Q: A single phenylalanine is the only aromatic residue at this site on the bleomycin resistance protein from Rhodobacterales.

The target is: MTGAALVPELACRDAQASAAFYQQVLGFACLYDRPAQGFFYLSHQGAELMLEQLGDDTWLATPEGPLGRGMHLQIMTSDVDTVHARCATANARIFRPLETAWYRTENGFEGQRQFVVLDPDGYMLRFAQDLGHRATAPDDGRIVA

The starting 68-residue minibinder is: RFLSAPGERVSSDRYSIVRNEIEGEVIYYLVLKLEDGEIAVLTITEDNRDNYDVRIDGDRLTVRRRPN

How do they meet?

A: The binder lays its strands across target helices and loops, with its Y29 and V41 against that phenylalanine, F21. None of these binders has been made or assayed; every structure and outcome is computed.

Q: Binder E25, on strand 3, forms a salt bridge with target R93, while V41, on strand 4, sits against target A20, F21, Q24 and V25. Would E25Y+V41Y outcompete the starting design?

A: No, it is predicted to lose badly, with no reliable binding pose. The lost charge pair, the added bulk or both could be responsible.

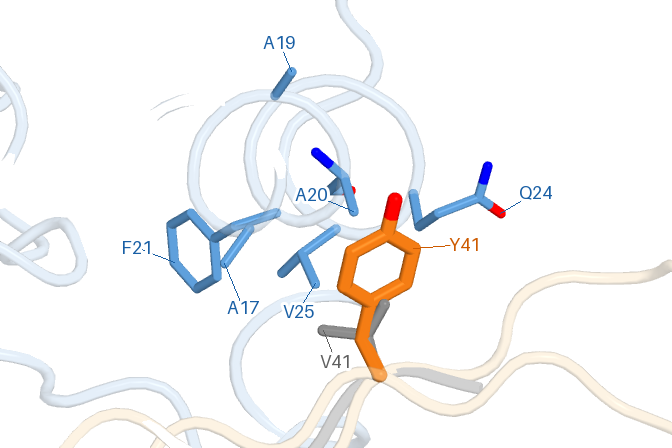
V41Y overlaid on the earlier pose near target A20, F21, Q24 and V25, with the old side chain gray, the new one orange and target residues blue. Dashes in these pictures mark polar contacts in a single prediction; the text follows the consensus of the predictions, so the two can differ.

Q: Binder L42, on strand 4, only grazes target A90. Would L42A bind any differently?

A: Yes, far more weakly in the prediction, and without a settled pose. So slight a contact doesn't explain that; perhaps leucine supports the binder's own fold.

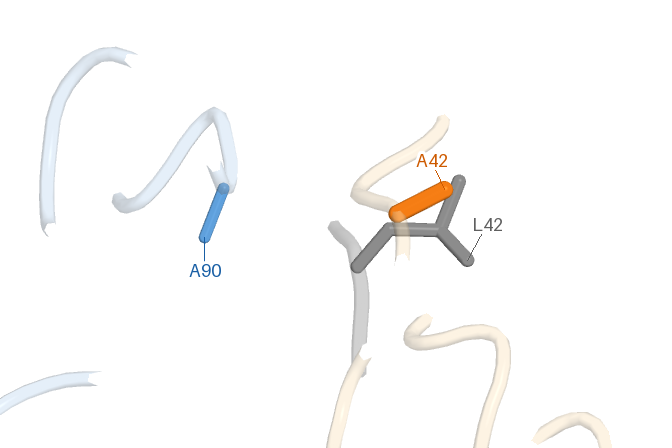
L42A overlaid on the earlier pose, beside target A90.

Q: If we introduce V41Y alone, where valine meets target A20, F21, Q24 and V25, should we expect improvement?

A: No, expect a steep decline. No convincing complex forms even with binder E25 intact, suggesting that tyrosine is too large for the space against this helix.

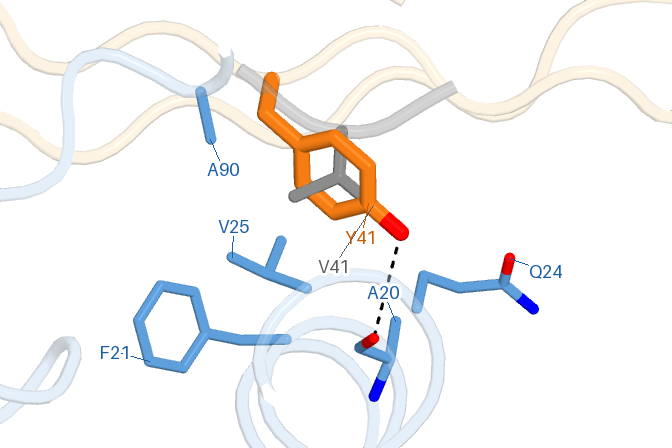
V41Y among target A20, F21, Q24, V25 and A90.

Q: Binder S16, on strand 2, brushes target D14 and A17. Would skipping S16E mean missing a better binder?

A: No, predicted binding falls sharply, and the pose becomes uncertain. Glutamate probably brings its negative charge too close to that of target D14.

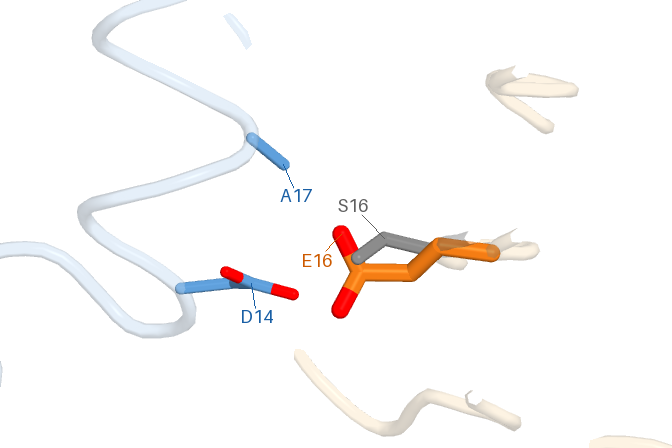
S16E overlaid on the earlier pose, near target D14 and A17.

Q: Evaluate S16R, at that same serine beside target D14 and A17: better, worse or equivalent?

A: Better, by prediction, so it becomes the running best. Arginine rests against target D14 and Q16, forming a salt bridge with the first and a hydrogen bond with the second. Its reach and positive charge likely suit this patch. The pose also shifts: binder R9 pairs with target D14, while binder F2 leaves target T89 and A90.

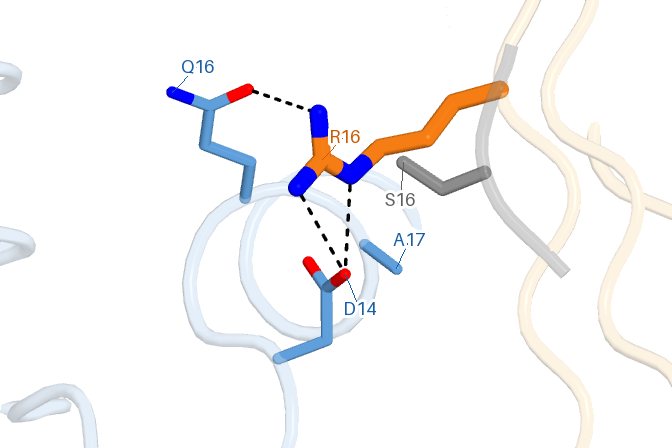
S16R with target D14, Q16 and A17.

Q: Binder Y29, on strand 3, now hydrogen-bonds to target R93 and leans on target P120. Would Y29H outcompete the running best?

A: No, it is expected to fall far behind, and its placement is unclear. The smaller ring may be unable to span both partners.

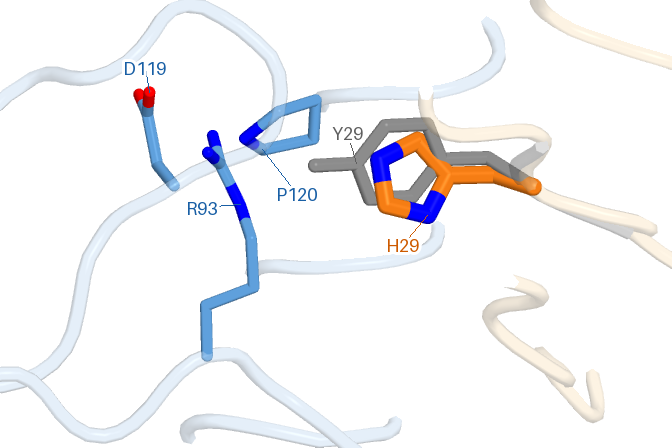
Y29H overlaid on the earlier pose, near target R93, D119 and P120.

Q: Binder R16 engages target D14 and Q16. Binder T43, on strand 4, makes backbone hydrogen bonds to target A90 and N91 and lies against the latter. Would R16Y+T43F change binding?

A: Yes, modelled binding is much weaker, with no dependable pose. Losing the salt bridge or crowding the target loop could each contribute.

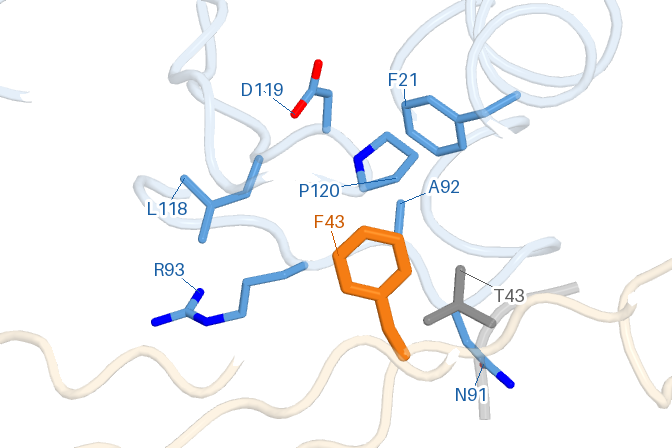
T43F near target F21, N91, A92 and R93.

Q: If we introduce just T43A at that contact with target A90 and N91, should the binder improve?

A: No, expect a large decline and no clear docking arrangement. Alanine can make the same backbone bonds, so those don't explain it. Threonine's preference for strands might matter in this design.

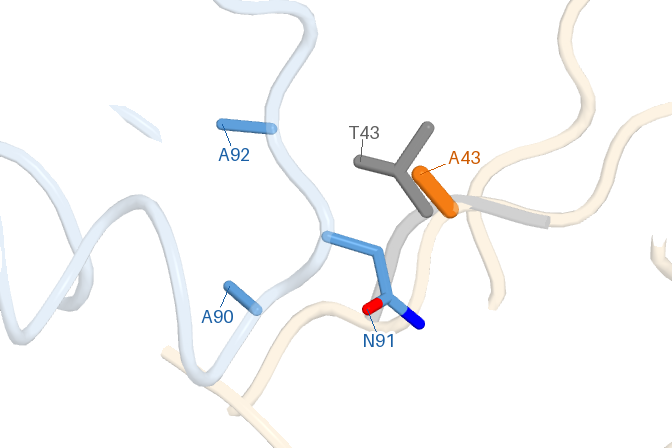
T43A overlaid on the earlier pose, beside target A90, N91 and A92.

Q: Y29N replaces the tyrosine touching target R93 and P120. Would leaving it out mean missing a better binder?

A: No, its computed binding is far worse, with the pose unresolved. Asparagine, like histidine, can hydrogen-bond, so tyrosine's length and broad ring are probably what count.

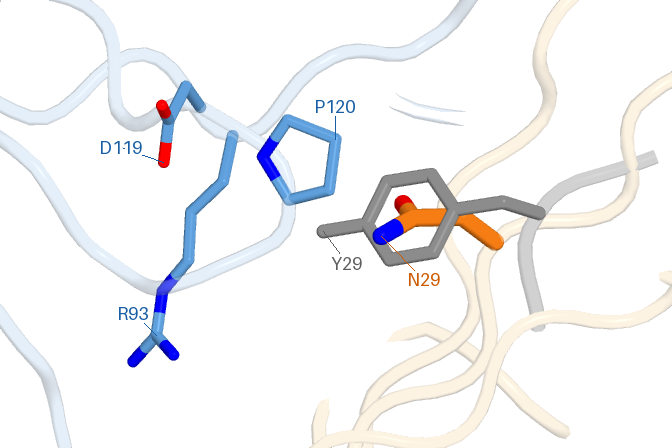
Y29N with target R93, D119 and P120.

Q: Binder F2, in a loop, has no lasting target contact, and R9, on strand 1, pairs with target D14. Is F2L+R9E better, worse or equivalent?

A: About equivalent in the prediction, so neither replacement is kept. Binder L2 reaches target R86 and T89, while E9 finds no steady partner. A gain may offset a loss, or both may be minor.

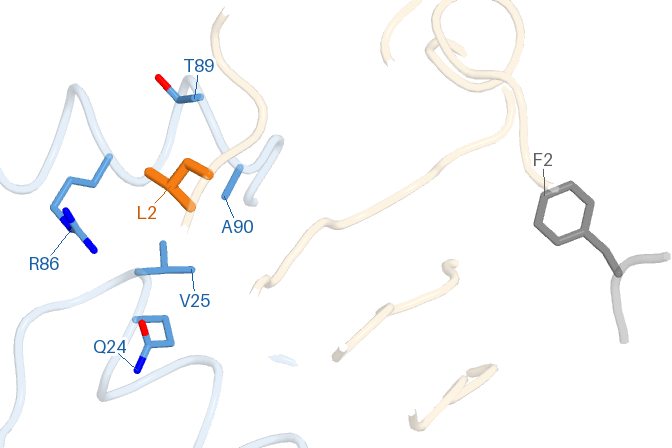
F2L near target R86 and T89, with the old binder overlaid on the new pose.

Q: Binder N20, on strand 2, hydrogen-bonds to the backbone of target P120. Would N20V outcompete the running best?

A: No, it is predicted to lose heavily, with no trustworthy pose. Valine's side chain cannot donate that bond, which may help position the strand.

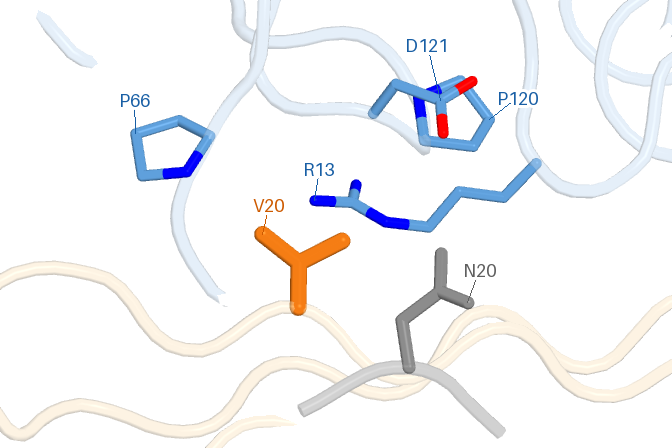
N20V among target R13, P66, P120 and D121.

Q: Binder F2 still lacks a steady partner, and T43 holds target A90 and N91. Would F2I+T43A bind any differently?

A: Yes, more strongly as modelled, and both replacements join S16R in the running best. Binder I2 nestles against target R86, T89 and A90, and A43 keeps the backbone bonds. The pose shifts, pairing binder E25 with target R93 and separating binder R9 from target D14. Since T43A alone fares badly, isoleucine's packing plausibly compensates for it or cooperates with it. Whether alanine itself helps is unknown.

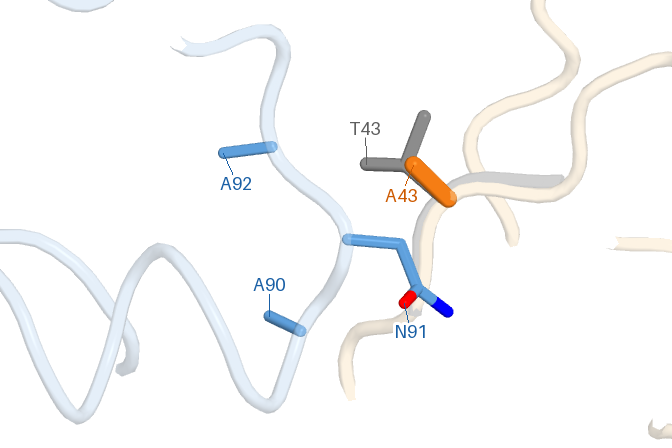
T43A beside target A90, N91 and A92.

Q: Binder K33, on strand 3, makes no consistent target contact. With K33F, should we expect improvement?

A: Yes, improvement is expected, and K33F is carried forward. The ring lies against target Q16, probably offering a firmer packing surface than flexible lysine.

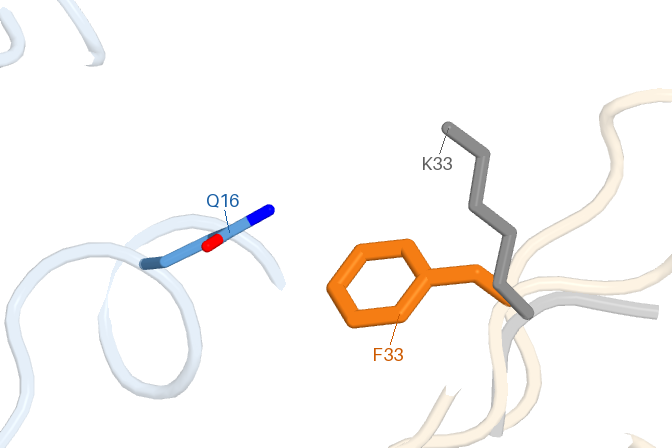
K33F beside target Q16.

Q: Binder A43 bonds through its backbone to target A90 and N91. Would passing over A43K mean missing a better binder?

A: No, predicted binding drops steeply, and no definite pose emerges. A long, charged side chain may obstruct the close approach those bonds need.

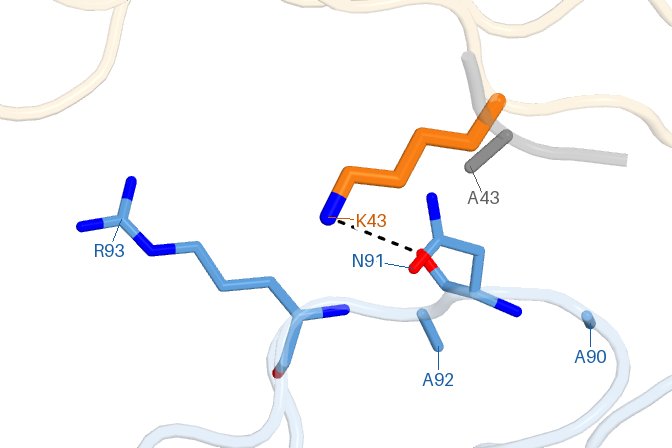
A43K near target A90, N91, A92 and R93.

Q: Binder R1, in the opening loop, makes a backbone hydrogen bond to target Q24. How does R1Y rate: better, worse or equivalent?

A: Equivalent, as computed, so R1 stays. Tyrosine retains the bond, as seems reasonable for a contact made by the backbone.

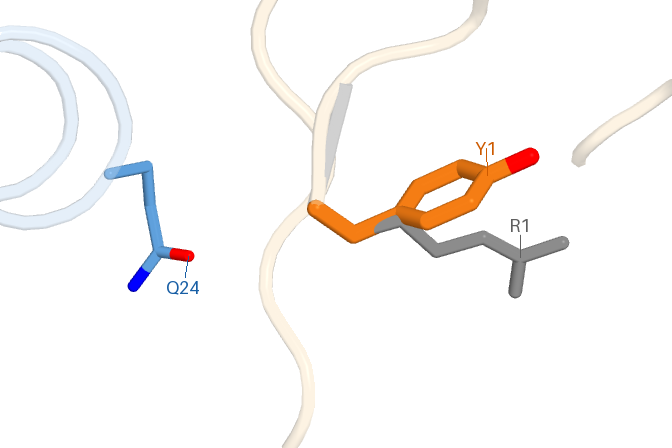
R1Y beside target Q24.

Q: Binder R16 touches target D14, Q16 and A17, with its salt bridge and hydrogen bond intact. Would R16Y alone outcompete the running best?

A: No, it is predicted to lose by a wide margin. Tyrosine keeps only the packing against target Q16, and binder N20 loses a hydrogen bond to target R13. A neutral ring apparently cannot replace arginine's polar interactions.

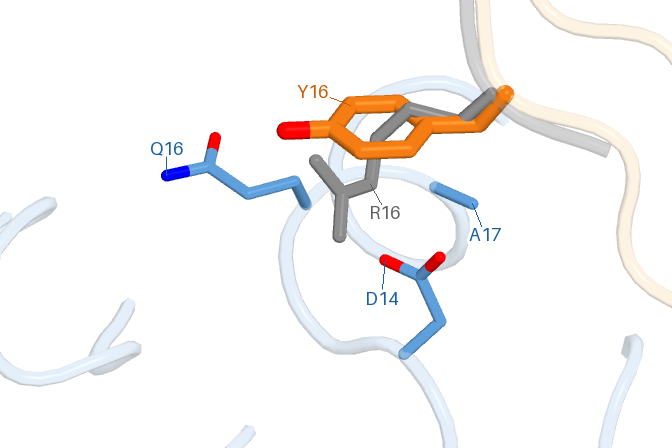
R16Y with target D14, Q16 and A17.

Q: Binder I2 contacts target V25, R86, T89 and A90. Would I2L alter binding?

A: No, predicted binding is essentially unchanged, and I2 stays. Leucine touches only target R86 and T89, which may be enough.

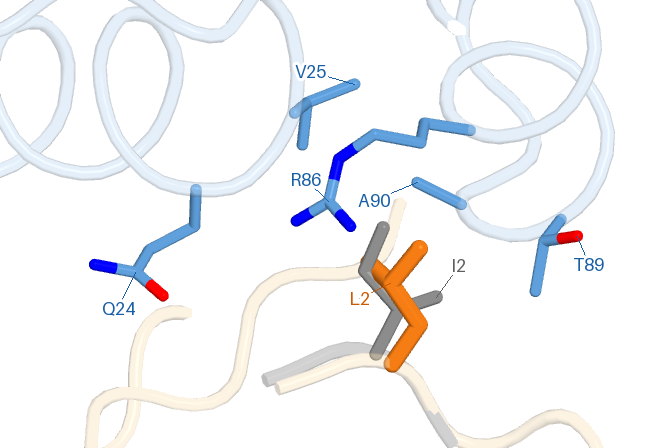
I2L among target V25, R86, T89 and A90.

Q: Which design is best overall?

A: F2I+S16R+K33F+T43A, predicted to bind far better than the start, with a confidently modelled interface.

Its sequence is: RILSAPGERVSSDRYRIVRNEIEGEVIYYLVLFLEDGEIAVLAITEDNRDNYDVRIDGDRLTVRRRPN

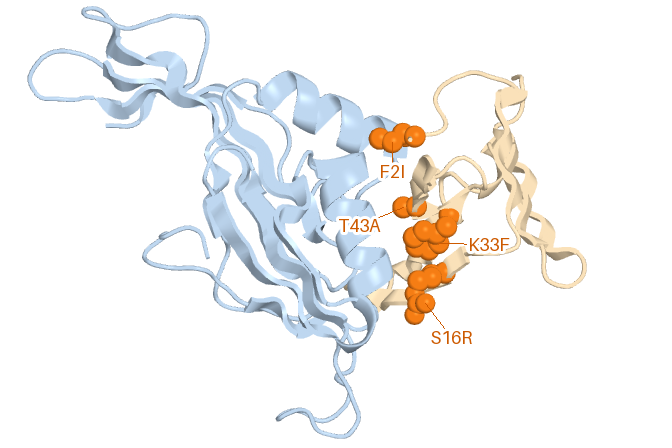
The final complex, with the target pale blue, the binder pale orange and side chains that differ from the start as orange spheres.

Q: What does this target want from a binder?

A: The predictions favor arginine at binder position 16, facing target D14 and Q16, with phenylalanine at 33 also covering Q16. They favor keeping asparagine at 20 for the backbone of target P120, tyrosine at 29 against target F21 and P120, compact valine at 41 against the helix, and leucine at 42. Isoleucine or leucine at binder position 2 suits target R86 and T89. Position 43 needs a small residue bonding through its backbone to target A90 and N91: threonine, or alanine when position 2 is aliphatic.

They disfavor glutamate or tyrosine at binder position 16, valine at 20, smaller polar residues at 29, alanine at 42, and large side chains at 41 or 43.